# Fitting a nanobody to a helical face of EthD

The surface this nanobody covers is mostly helix: a stretch where greasy methionine and leucine side chains sit beside flat glycine patches, with glutamate and glutamine farther along. It belongs to EthD, an ethyl tert-butyl ether degradation protein from Novosphingobium. Every structure and binding effect described here is a computed prediction, not a measurement.

Target sequence: MVKMRMIALTTPKPGREQEFHDWYNNCHLPELVNQFGFTQASRWELVAKLMGSDTNPYLAIYEWEAEDPMAFLGQMGEAAQSGKLTQSDAQDFGTCYTAVFQALGEPVLPS

Starting nanobody: DVQLQASGGGSVQAGGSLRLSCVASQNVLRNFLAGWYRQVPGSQRERVALISARKSSYAGSVEGRFTISRDNAKNSIYLQMNNLKPEDSAVYYCRADIFPGYWGQGTQVTVSS

A model of the two together, with the target as the first chain:
């Protein structure tokens, strides 16, 4: 089993922040977890940028394990095609970043 | 709006080859998850090949005969189809991304025995 993460860095449209959060919390996150085989998902708010280019104010992290990461990505794309996801236009899709990562090794723990 | 343009279909005899092309109107094929699907009437679209930034994968029925590739400079993906069989006859669709997923219009591939 390969440990997998999908991250989504997102920005609500101006003036629609509460609508965006309501959709994300009540529809989008639960629907993705329940329909796509993720084991859990969580949302995070930007506290500070420490280094690099500007980034989005909100982050979602989706977690799962897969025997075959490419097969899982294919299945996820097919599930998204099903049309069972509640849509929202409160997100600025022009500035979002979504990507899938696999573990390079075990977590490093404090000594 | 993102538009995907698939082309290169046609009629060939069994054992022949075709090369499908898919070009995007915007930068949605460069290093993103993309792929080829096919559909016969009355069935769901089935995954044929996927390409990511680092890997490719294939349906078992086409592995060894089909090759997916990407040209980031042309914002295009391709499907080289060799040793074609009558069961490869279908409408072929390209797809980009997952959220949202963008589809091209189909291109017909017909393989005669």
């Amino acid at each position: 089993m390969v440990k997998m993460r999908m991250i989504a860095l997102t920005t609500p449209k101006p003036g629609r922040e509460q609508e965006f959060h309501d959709w994300y919390n009540n529809c989008h996150l639960p629907e993705l977890v329940n329909q796509f085989g993720f084991t859990q998902a969580s949302r995070w708010e930007l506290v500070a940028k420490l280094m690099g280019s500007d980034t989005n104010p909100y982050l979602a992290i989706y977690e799962w394990e897969a025997e075959d990461p490419m097969a899982f990505l294919g299945q996820m794309g097919e599930a998204a095609q099903s049309g069972k996801l509640t849509q929202s236009d409160a997100q600025d899709f022009g500035t979002c970043y979504t990507a899938v990562f696999q573990a390079l090794g075990e977590p490093v723990l404090p000594s | 709006d993102v538009q995907l343009q698939a082309s290169g279909g046609g009629s060939v005899q069994a054992g022949g080859s075709l090369r499908l092309s898919c070009v995007a109107s915007q930068n949605v094929l460069r290093n993103f998850l993309a792929g080829w699907y096919r559909q016969v009437p009355g069935s769901q679209r089935e995954r044929v090949a996927l390409i990511s930034a680092r890997k490719s994968s294939y349906a078992g029925s086409v592995e060894g005969r089909f090759t997916i590739s990407r040209d980031n400079a042309k914002n295009s993906i391709y499907l080289q189809m060799n040793n074609l069989k009558p069961e490869d006859s279908a409408v072929y669709y390209c797809r980009a991304d997952i959220f949202p997923g963008y589809w091209g219009q189909g291109t017909q591939v017909t393989v005669s025995s």

Numbering runs sequentially along each chain, without an antibody scheme. Each mutant is made from, and compared with, the current lead, meaning the best design so far.

## CDR1 and CDR2 along the helix

The first mutant has tryptophan in place of Leu50, a residue of the binder's CDR2 loop that only grazes target Met70 and Gly74. It is a far poorer predicted binder. No reliable pose emerges, perhaps because the broad double ring fits badly where leucine sits, and the starting design remains the current lead.

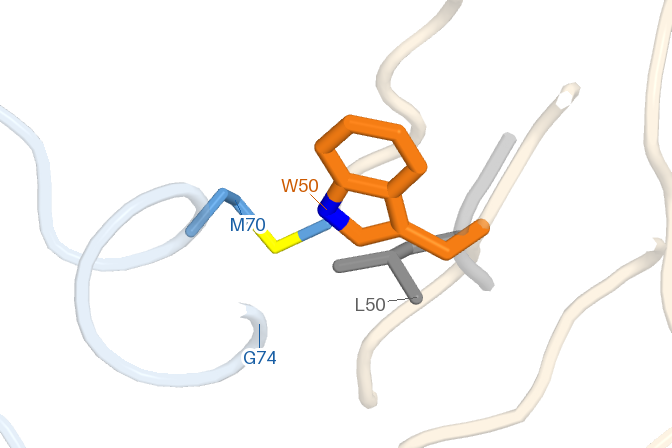
Tryptophan (orange) in place of Leu50 (gray), with target Met70 and Gly74 (blue). Throughout, dashed lines are the polar contacts of just the one model drawn; the discussion ignores those that don't recur across predictions.

Next comes isoleucine in place of Leu50, at the same light contact with target Met70 and Gly74. The swap is computed to be unfavorable and is dropped. The pose is again uncertain. Since the two side chains are equal in size, shape probably matters: isoleucine branches closer to the backbone.

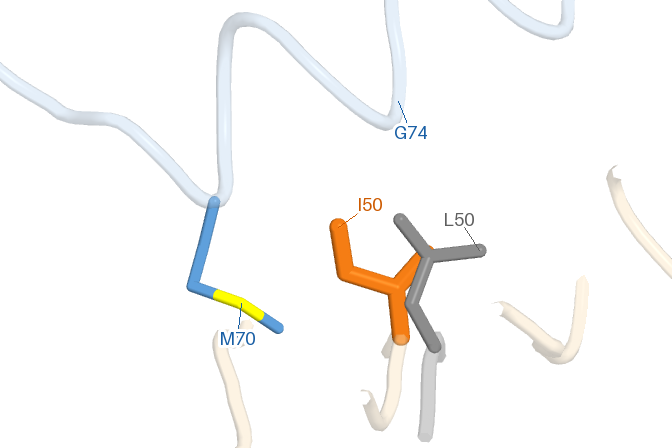
Isoleucine in place of Leu50, beside target Met70 and Gly74.

In CDR1, a mutant puts threonine in place of Leu33, which rests against target Leu73. This is predicted to diminish binding sharply, so leucine stays. The model finds no convincing placement, and the shorter, more polar threonine plausibly cannot keep up the greasy contact.

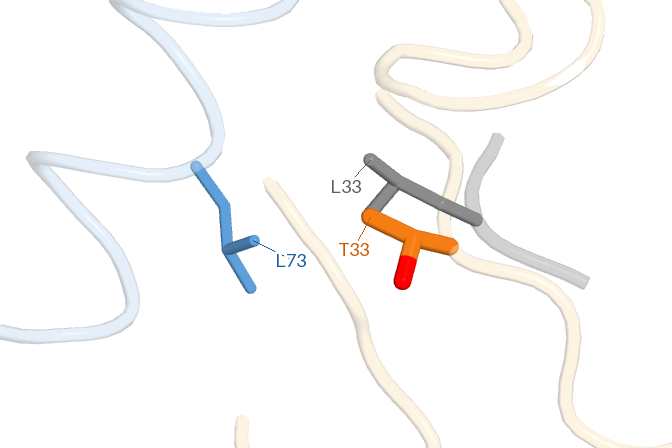
Threonine in place of Leu33, with target Leu73.

Three CDR2 swaps arrive together: valine in place of Ser52, leucine in place of Ser56 and asparagine in place of Ser57. Ser52 and Ser57 lie against target Met70, while Ser56 only brushes it. By the model, this mutant is much less likely to bind, and it is discarded. It has no dependable pose, and the blame cannot be pinned on any one swap.

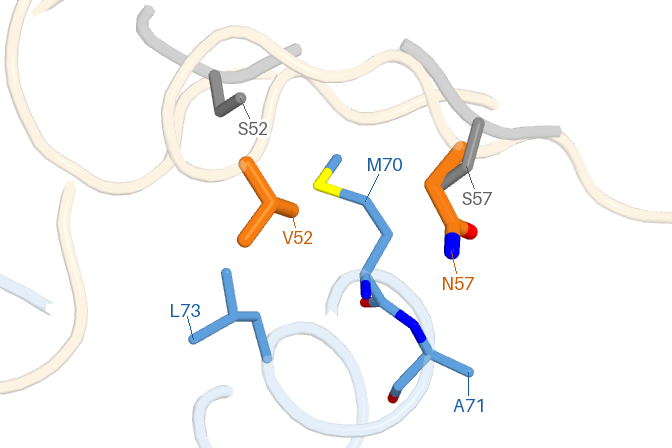
Valine in place of Ser52 and asparagine in place of Ser57, laid onto the earlier design's pose, with target Met70, Ala71 and Leu73.

Another mutant carries tyrosine in place of Leu50, the residue skimming target Met70 and Gly74. It is inferior by the score and is not kept. Tyrosine does settle against target Leu73 and Gly74, so the contacts alone do not explain the loss.

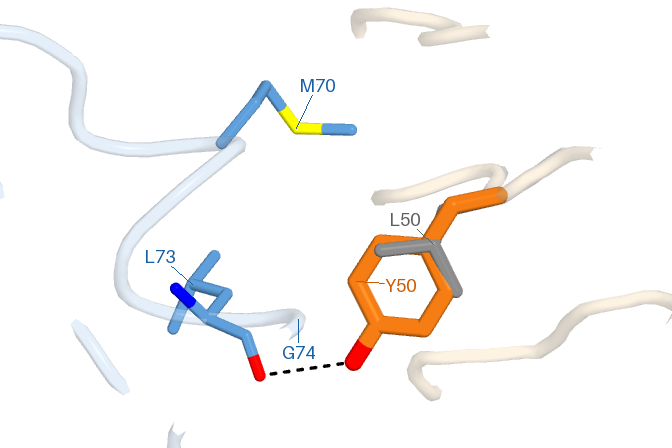
Tyrosine in place of Leu50, with target Met70, Leu73 and Gly74.

## CDR3 opposite target Gly77

In CDR3, tyrosine goes in place of Asp97, which has no lasting contact with the target. The result is a better predicted binder and becomes the current lead. Tyr97 lies on target Gly77, where the lack of a side chain likely lets a flat ring approach the helix backbone. Elsewhere, binder Tyr37 gains a hydrogen bond to target Glu78. Binder Ile98 loses its hold on target Gly77, and binder Phe99 parts from target Met6 and Phe36.

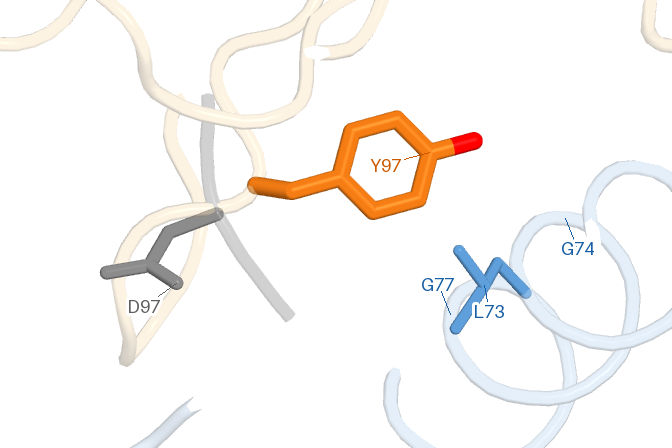
Tyrosine in place of Asp97, with target Leu73, Gly74 and Gly77.

## CDR2 around target Met70

The next swap is alanine in place of Leu50, which in the current lead presses on target Met70. It is computed to be strongly unfavorable and is dropped. No clear pose is found; a lone methyl group may leave a gap where leucine fills space.

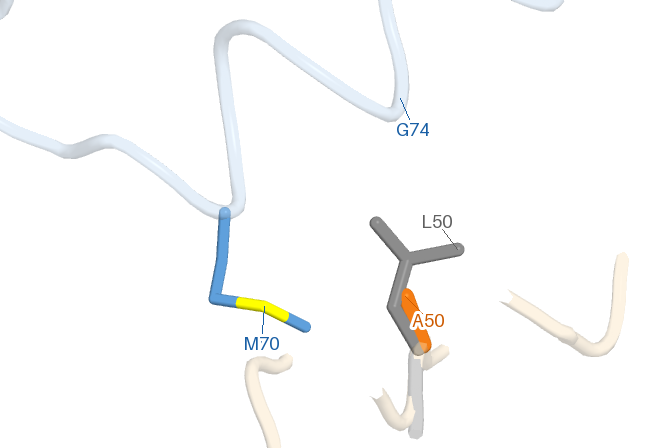
Alanine in place of Leu50, near target Met70 and Gly74.

Glutamine is then tried in place of Lys55, which leans on target Met70 and hydrogen-bonds to target Gln102 on a nearby strand. Predicted binding is essentially unchanged, and the current lead keeps lysine. Glutamine retains the Met70 contact without the hydrogen bond, suggesting that this bond contributes little.

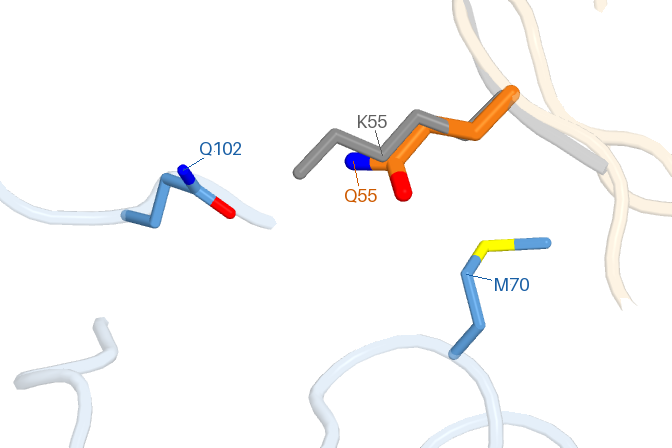
Glutamine in place of Lys55, with target Met70 and Gln102.

Histidine in place of Leu50 alters the packing against target Met70 in another way. This mutant is far inferior by the score and is set aside. Its placement is unresolved, and a polar ring may be a poor partner for methionine in this spot.

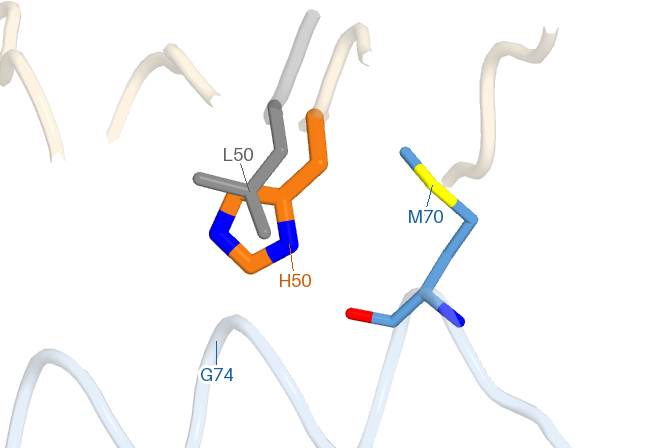
Histidine in place of Leu50, with target Met70 and Gly74.

Nearby, glutamate goes in place of Ser52, a small residue tucked against target Met70. The swap is predicted to diminish binding greatly, so serine stays. With no trustworthy pose to inspect, either the added length or the negative charge could be responsible.

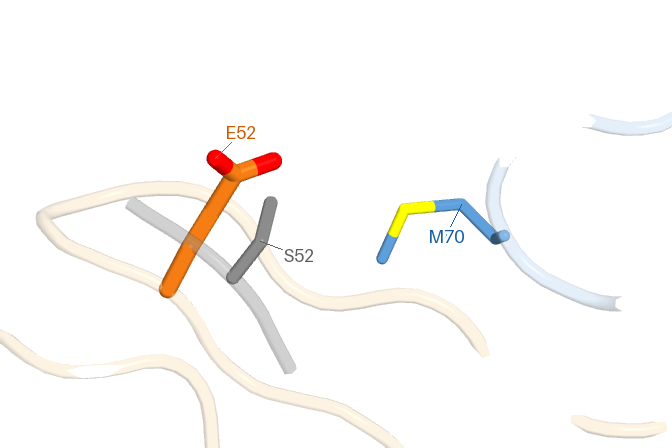
Glutamate in place of Ser52, beside target Met70.

Arginine in place of Ser52 brings the opposite charge to the same contact with target Met70. It too gives a much poorer predicted binder and is dropped. Again no pose is reliable. Because both charges fare badly, the likelier problem is size, or burying a charge of either sign.

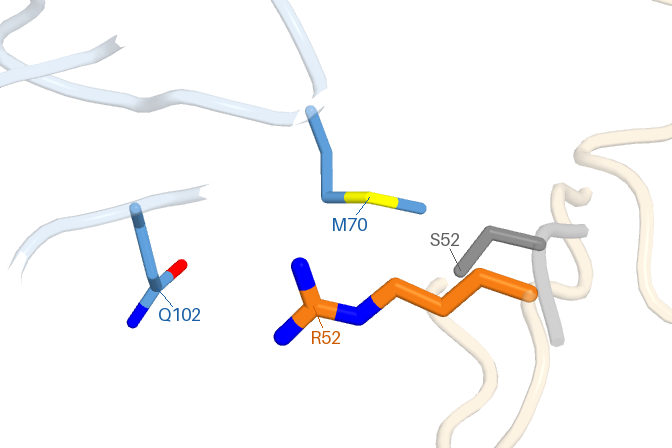
Arginine in place of Ser52, with target Met70 and Gln102.

A further mutant sets aspartate in place of Leu50, where leucine meets target Met70. The model makes it far less likely to bind, and the current lead stands. No settled complex appears, plausibly because aspartate gives up the hydrophobic contact and is costly to pull away from water.

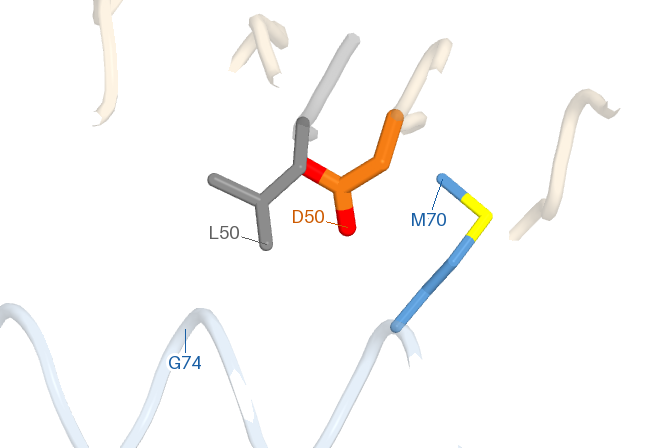
Aspartate in place of Leu50, next to target Met70 and Gly74.

Farther along CDR2, tyrosine goes in place of Ser57, another neighbor of target Met70. This swap is predicted to boost binding and joins the current lead. Tyr57 covers both Met70 and Ala71 on the target, and the broader packing probably accounts for the gain. Binder Lys55 loses its hydrogen bond to target Gln102, another hint that the bond is dispensable.

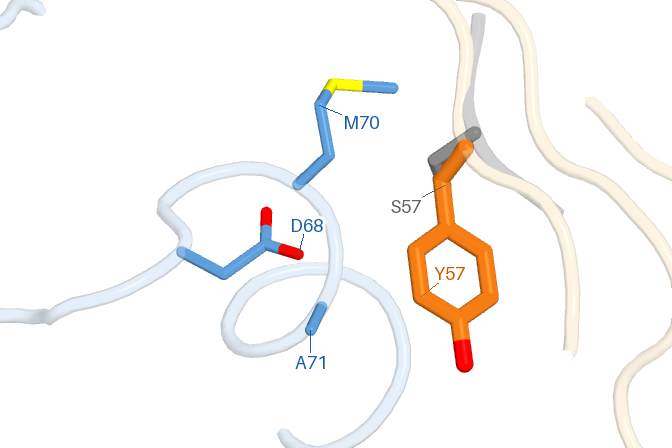
Tyrosine in place of Ser57, with target Asp68, Met70 and Ala71.

Next door comes tyrosine in place of Ser56, which makes only glancing contact with target Met70. The swap is computed to be favorable, and this mutant takes over as the current lead. Tyrosine hardly touches Met70 either, so the contacts do not explain the improvement. An effect on the loop's own shape is one possibility.

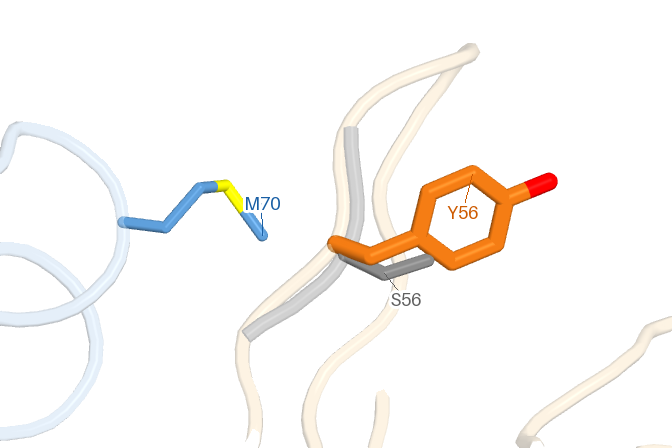
Tyrosine in place of Ser56, with target Met70.

The following mutant has aspartate in place of Tyr56, at that same fringe of target Met70. It is a poorer predicted binder, so tyrosine is retained. Aspartate also just grazes Met70, and binder Lys55 regains its hydrogen bond to target Gln102. Neither contact accounts for the decline, which fits an indirect role for this position.

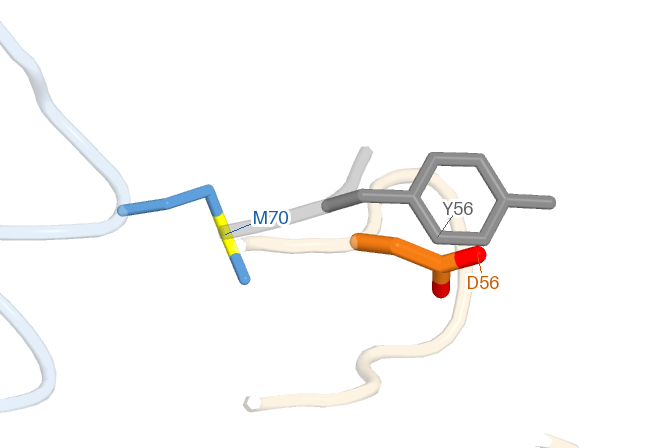
Aspartate in place of Tyr56, near target Met70.

## The ends of the helix, target Met70 and Gln81

One mutant combines alanine in place of Ser52, glutamine in place of Lys55 and valine in place of Arg95. Ser52 and Lys55 both touch target Met70. Arg95, in CDR3, lies against target Gly77 and hydrogen-bonds to its backbone and to target Gln81. The combination is superior by the score, and all three swaps pass into the current lead.

Ala52 and Gln55 stay against target Met70, and Gln55 hydrogen-bonds to target Gln102. Val95 makes no persistent contact, but binder Pro100 gains a backbone hydrogen bond to target Gln81. Binder Leu50 and Phe99 stop packing against target Met70 and Phe93, respectively. Alanine may suit the greasy methionine while staying small, but no single swap can take the credit, and glutamine alone is neutral in an earlier lead.

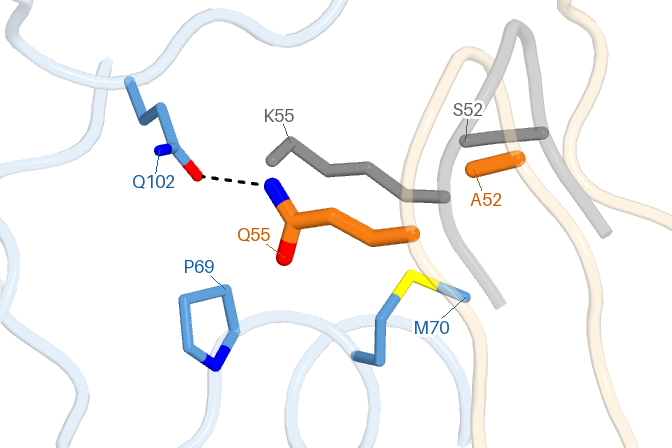
Glutamine in place of Lys55 and alanine in place of Ser52, with target Pro69, Met70 and Gln102.

Leucine in place of Ala52 enlarges a side chain that sits against target Met70. This mutant is much less likely to bind, by the model, and alanine stays. No credible pose forms. Leucine is uncharged yet fares like glutamate and arginine, which points to limited room as the shared cause.

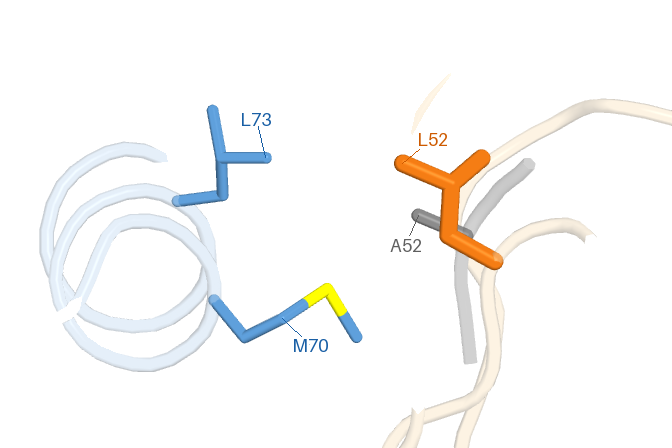
Leucine in place of Ala52, with target Met70 and Leu73.

## The whole interface

The best design overall carries Ala52, Gln55, Tyr56, Tyr57, Val95 and Tyr97. It is a far better predicted binder than the starting nanobody, and its interface is modelled with confidence.

Final nanobody: DVQLQASGGGSVQAGGSLRLSCVASQNVLRNFLAGWYRQVPGSQRERVALIAARQYYYAGSVEGRFTISRDNAKNSIYLQMNNLKPEDSAVYYCVAYIFPGYWGQGTQVTVSS

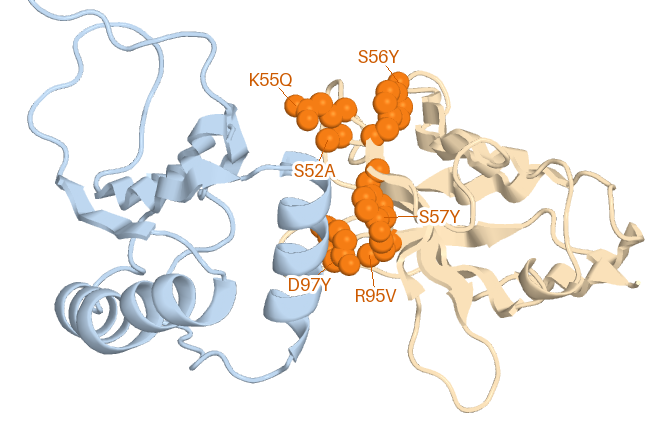
The final complex, with the target pale blue, the binder pale orange and the side chains that differ from the start as orange spheres.

The predictions favor a binder that surrounds target Met70 with well-matched shapes: a small side chain at binder position 52, glutamine or lysine at 55, and a tyrosine at 57 that also reaches target Ala71. Tyrosine is preferred at 56 too, though it scarcely meets the target. Along the middle of the helix, they favor binder Leu33 against target Leu73 and a tyrosine ring at 97 over target Gly77.

The polar end is held largely by residues that no mutant changes, so their importance is inferred from contacts alone. Framework Tyr37 hydrogen-bonds to target Glu78, and framework Arg47 forms a salt bridge with it. Binder Trp103 and the Pro100 backbone hydrogen-bond to target Gln81, and arginine at binder position 95 is not required in this setting.

The predictions argue against large side chains at binder position 52, whether charged or greasy, against threonine at 33 and against aspartate at 56. They also favor keeping binder Leu50: its contact with the target is light, yet every replacement tried lowers predicted binding.